The target is a Fic family protein from Bacteroidales.

Target sequence: MKLILAIGVVEMSVKEMLTALELKERKSFISLYLNPAINEGYVSMLYSDSPRHPHQKYLLTIKGLAVYNEFKEMEK

Starting binder sequence: PAPEVLDQINYIVDSVKGMFGLSDDDAQIVKNKLIDLAEGKATPKDTFVETGEFLESKDPKNKRGIQAFKKLFMKLQKVIRENQ

All structures and binding effects described here are computed, not measured.

The first mutant, K45H+G52M, scores far below the starting design. In that design, Lys45 on binder helix 3 forms a salt bridge with target Glu70, while Gly52 on the same helix only grazes target Ile62. The mutant cannot be placed reliably on the target. A mostly uncharged histidine may forfeit the salt bridge, and methionine may crowd Ile62, but the two effects cannot be separated here.

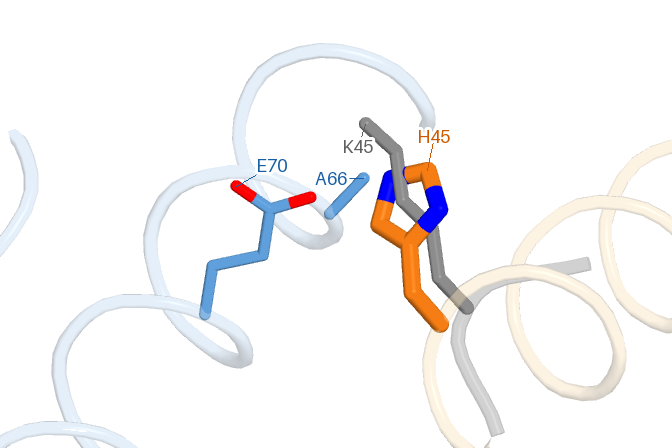
K45H near target Ala66 and Glu70, with the old side chain in gray, the new one in orange and target residues in blue. The close-ups each come from a single predicted structure, whose polar contacts are dashed; only those that persist from model to model count as bonds in the text.

R64L, on binder helix 4, is predicted to be strongly deleterious. The original arginine pairs with target Glu11 and rests against target Leu46, and no dependable binding arrangement emerges once it is replaced. Leucine could offer a nonpolar surface to Leu46, but it has neither the charge nor the reach of arginine, which suggests that hydrophobicity alone is insufficient here.

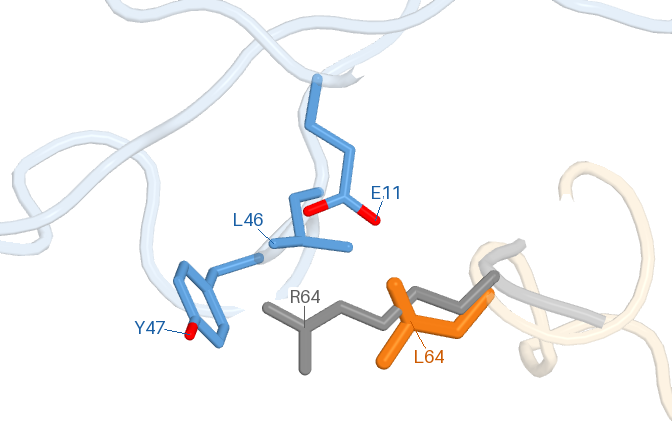
R64L beside target Glu11, Leu46 and Tyr47.

The single mutant K45L underperforms the starting design in silico. Leucine cannot reproduce the salt bridge from binder Lys45 to target Glu70, and the position of the mutant on the target is uncertain. With nothing else changed, the result points to a useful role for the lysine, probably through its positive charge.

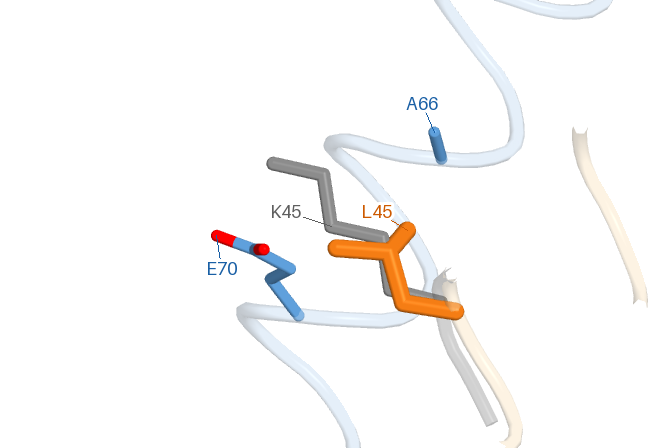
K45L with target Ala66 and Glu70.

K63R scores far below the starting design. Lys63, on binder helix 4, lies against target Leu59, whereas the arginine mutant yields no trustworthy model of the complex. Since the charge is preserved, shape may be responsible: the broad guanidinium group might fit poorly where a slender lysine is accommodated. The contacts do not settle the matter.

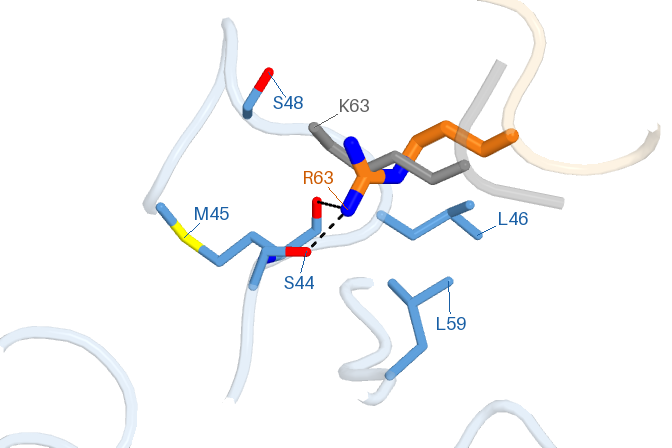
K63R among target Ser44, Met45, Leu46, Ser48 and Leu59.

The helix 4 double mutant K63V+Q67I is predicted to be highly deleterious. It removes both the lysine that meets target Leu59 and binder Gln67, which touches target Val10 and Leu59 and hydrogen bonds to the Val10 backbone. The new contacts cannot be assigned with confidence. Isoleucine cannot make that side-chain hydrogen bond, and both new residues are β-branched, which tends to disfavor helices. Either substitution, or both, could account for the loss.

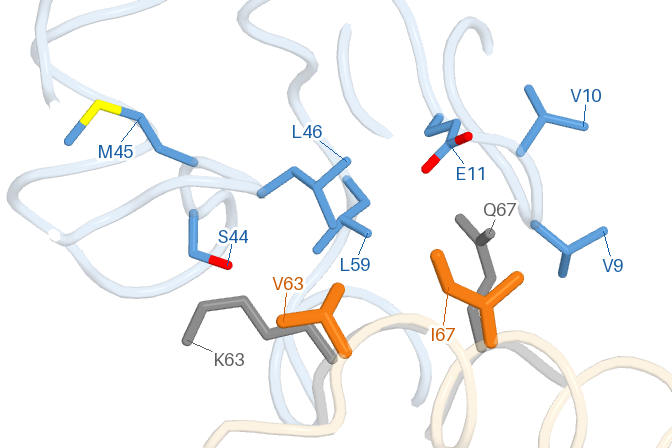
K63V+Q67I superimposed on the earlier design's pose, with target Val9, Val10, Glu11, Ser44, Met45, Leu46 and Leu59.

With R64N, the binder underperforms the starting design in silico by a wide margin. Asparagine is polar but short and neutral, so it cannot replace the salt bridge to target Glu11 and is unlikely to reach target Leu46. As with leucine, no well-defined complex is obtained. The poor showing of both replacements suggests that position 64 needs a long, positively charged side chain.

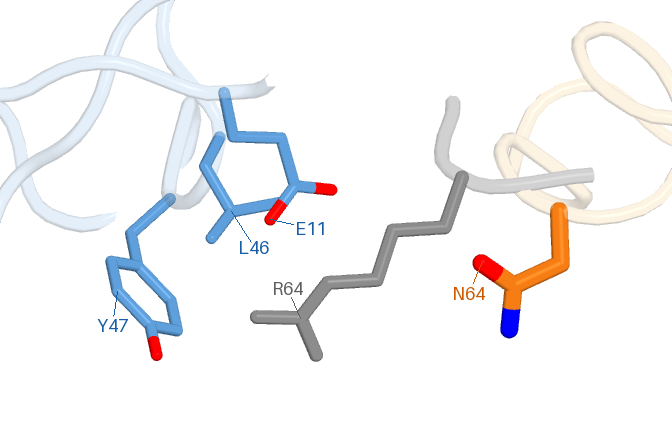
R64N beside target Glu11, Leu46 and Tyr47.

G52A scores far above the starting design and becomes the best design so far. Where glycine scarcely reached target Ile62, the alanine methyl group now sits against it. Nearby contacts also shift: binder Phe48 leaves Ile62, and binder Lys70 exchanges its packing and hydrogen bond with target Asn69 for a hydrogen bond to the backbone of target Leu65. Alanine plausibly fills a small nonpolar gap and steadies helix 3, since it favors helices much more than glycine does. The methionine tried earlier may have been too large for that gap.

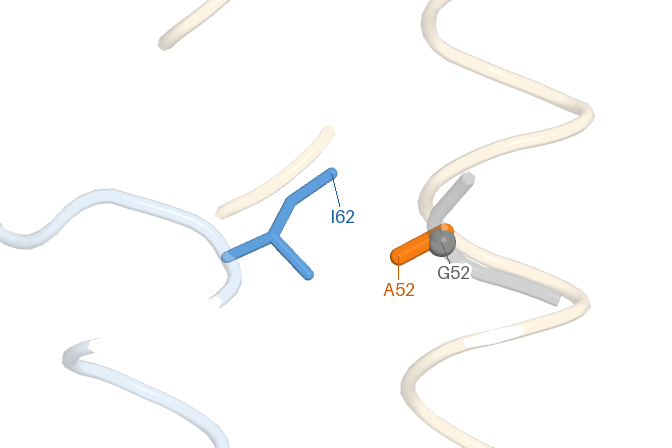
G52A opposite target Ile62.

On this new background, A52M+K71V is predicted to be strongly deleterious. It replaces the alanine facing target Ile62 and the helix 4 lysine that leans on target Val9, leaving the binding mode unresolved. Both mutants containing Met52 thus fare very poorly, consistent with limited room beside Ile62. Each carries a second substitution, however, so methionine cannot be singled out as the cause.

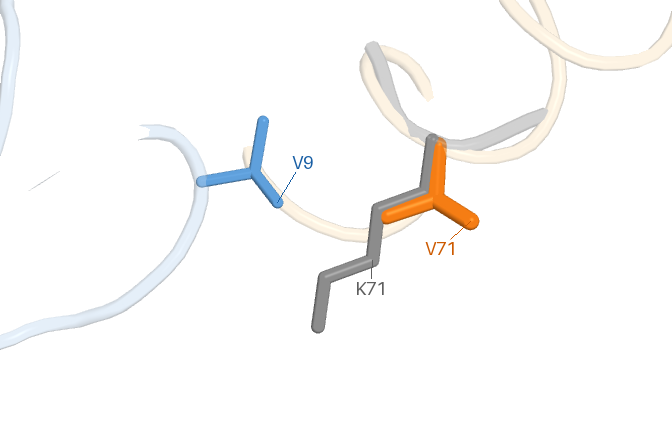
K71V near target Val9, with the mutant overlaid on the earlier design's pose.

E56Q+K70L outperforms the G52A design in silico, and both substitutions are carried forward. On helix 3, Gln56 touches target Ile62 just as glutamate did. On helix 4, Leu70 gives up the hydrogen bond to the target Leu65 backbone but keeps the packing there and extends it to target Val9 and Asn69. Binder Arg64, Met74 and Gln77 gain packing against target Glu11, Lys72 and Glu73, respectively, while binder Gln67 loses touch with Val9. A hydrophobic residue probably suits the Val9 and Leu65 surface better than lysine, although removing the charge at position 56 may also contribute.

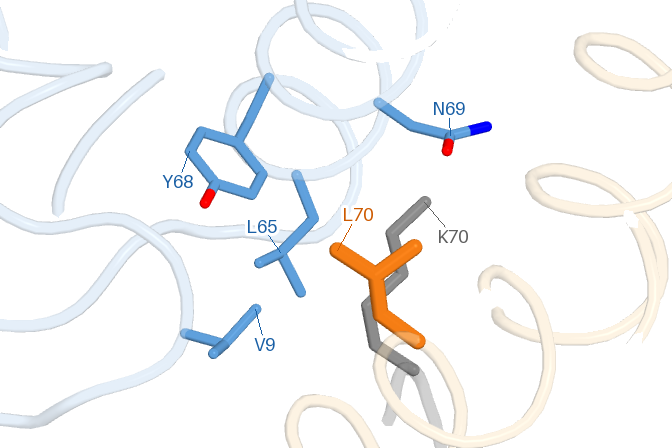
K70L with target Val9, Leu65, Tyr68 and Asn69.

L70F is predicted to be beneficial and is added to the best design so far. Phenylalanine retains the contacts with target Val9, Leu65 and Asn69 and also reaches target Tyr68. Around it, binder Phe48 returns to target Ile62, binder Gln67 trades target Leu59 for Val9, and binder Met74 parts from target Tyr68 and Lys72. The larger aromatic side chain appears to cover this mostly nonpolar patch more fully, taking over from Met74 at Tyr68.

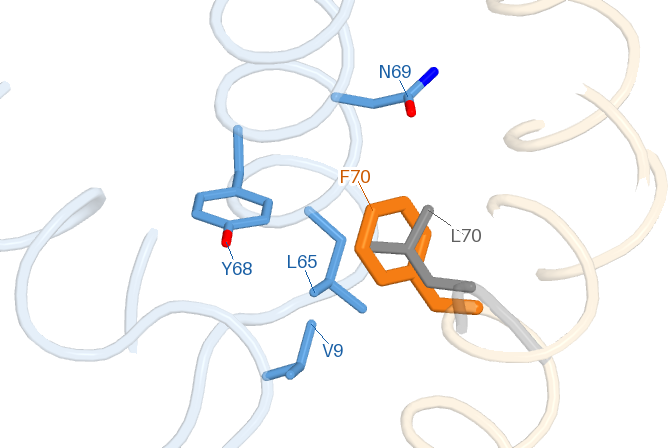
L70F with target Val9, Leu65, Tyr68 and Asn69.

F48L, on helix 3, scores about level with the best design so far and is not retained. Phe48 contacts target Ile62, Leu65 and Ala66, whereas leucine keeps Ala66, loses the others and picks up target Asn69. The position seems to accept either hydrophobic side chain, with no evident need for an aromatic ring.

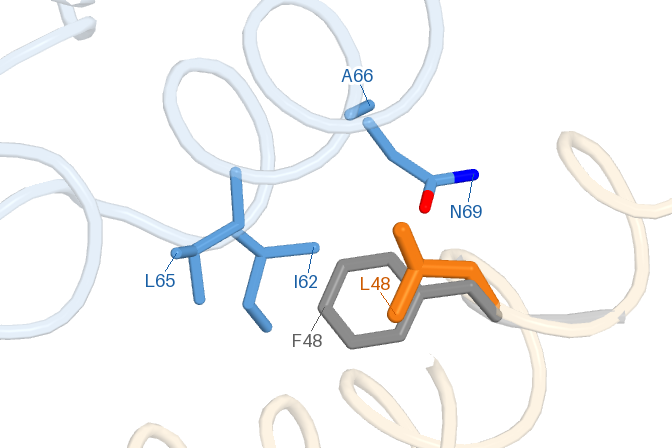
F48L near target Ile62, Leu65, Ala66 and Asn69.

R64N, now made in the Phe70 background, scores below the best design so far. Arginine lies along target Glu11 and Leu46 and forms a salt bridge with the glutamate, while asparagine only brushes Glu11. The effect spreads to binder Gln67, which shifts to target Leu59 and loses its packing on target Val9 and Val10, along with its hydrogen bond to the Val10 backbone. Arg64 may therefore help to position this part of helix 4, in addition to supplying a complementary charge.

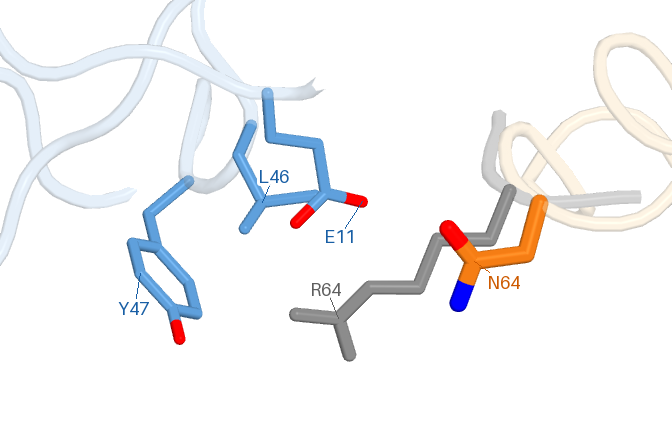
R64N shown with target Glu11, Leu46 and Tyr47.

K71A is predicted to be deleterious. Binder Lys71 rests on target Val9, but alanine makes no persistent contact with the target, and binder Gln67 also moves from Val9 to target Leu59. The lysine has no salt bridge to lose, so its value probably lies in the long hydrocarbon portion of its side chain, which spans a distance that a methyl group cannot.

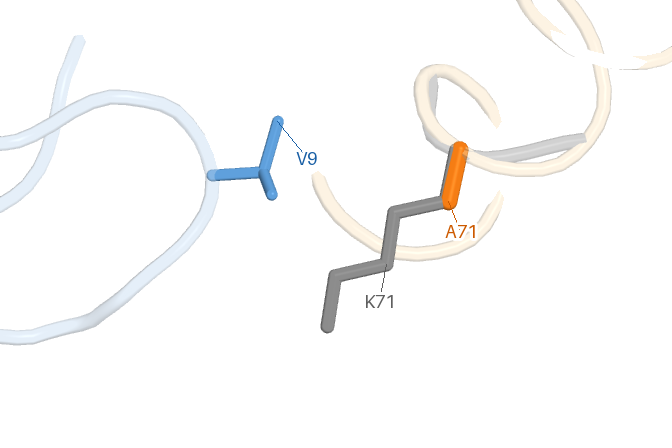
K71A next to target Val9.

The loop substitution K61R is predicted to be neutral, and lysine is kept. Arginine forms a salt bridge with target Asp49 just as lysine does. The same exchange was very costly at position 63 in the starting design, which illustrates how the effect of a conservative substitution depends on its surroundings.

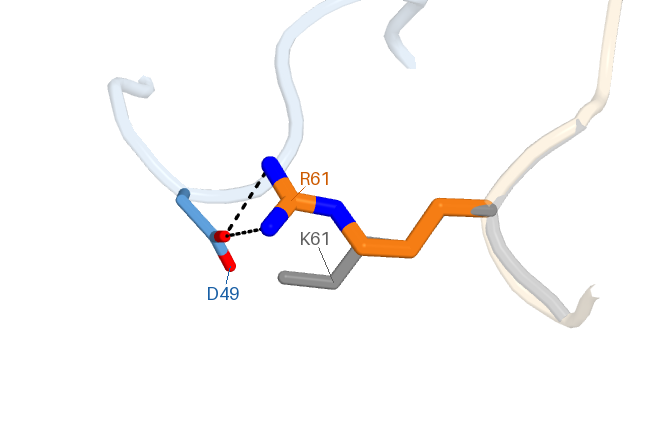
K61R opposite target Asp49.

K61T performs on a par with the best design so far in silico and is not adopted. Threonine loses the salt bridge to target Asp49 and finds no lasting contact in its place. That ion pair apparently contributes little, perhaps because charges on a flexible loop are nearly as well satisfied by water. A salt bridge in a model is not necessarily important to predicted binding.

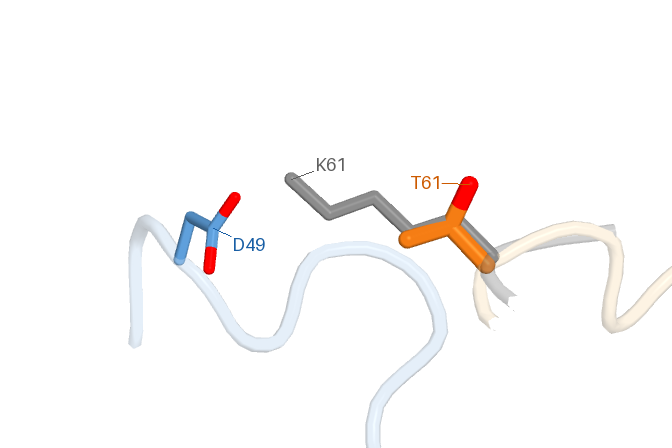
K61T opposite target Asp49.

Y11F, on binder helix 1, scores about the same as the best design so far, so tyrosine stays. Neither residue engages the target in any sustained way, and removal of the hydroxyl group accordingly has little apparent effect.

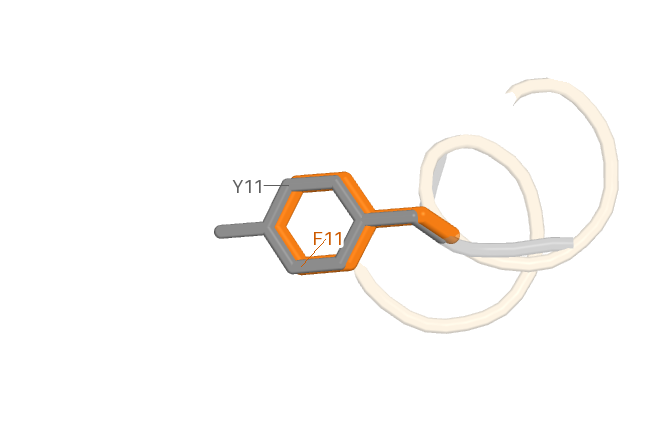
Y11F, with no target residue near enough to be drawn.

The best design overall carries G52A+E56Q+K70F, with position 70 having passed through leucine. It scores far above the starting design, and its interface is predicted with confidence.

Final binder sequence: PAPEVLDQINYIVDSVKGMFGLSDDDAQIVKNKLIDLAEGKATPKDTFVETAEFLQSKDPKNKRGIQAFFKLFMKLQKVIRENQ

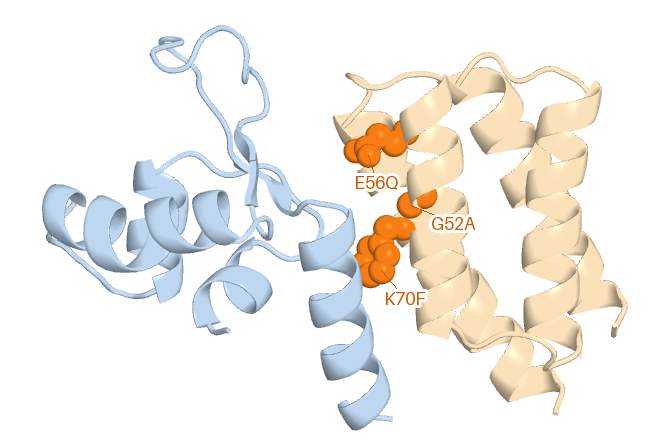
The final complex, with the target in pale blue, the binder in pale orange and the side chains changed by G52A+E56Q+K70F as orange spheres.

Taken together, the predictions favor a binder whose helices 3 and 4 cover the nonpolar surface formed by target Val9, Ile62, Leu65 and Tyr68 with side chains of matching size. Binder position 52 does best with a small alanine against Ile62, and position 70 with a large hydrophobic residue, phenylalanine in preference to leucine. Binder Phe48, Val49 and Gln56 complete the packing around Ile62. Leucine serves about equally well at position 48, and the separate value of Gln56 is untested.

Around this center, the predictions favor long, positively charged binder residues: Arg64 at target Glu11 and Leu46, Lys45 at target Glu70, and Lys71 against target Val9. They also support keeping binder Lys63, which in the final model lies on target Leu59 and hydrogen bonds to target Ser48 and the Met45 backbone. Binder Gln67 hydrogen bonds to the backbone of target Val9 and Val10, although it is never varied alone. Binder Gln77 and Arg81 add untested contacts, including a hydrogen bond to target Asn69 and a salt bridge to target Glu73, respectively. Binder positions 11 and 61 tolerate the substitutions tried. The changes to avoid, on these predictions, are uncharged replacements at positions 45 and 64, arginine at 63, shortening at 71, the β-branched pair at 63 and 67 and, less certainly, a bulky side chain at 52.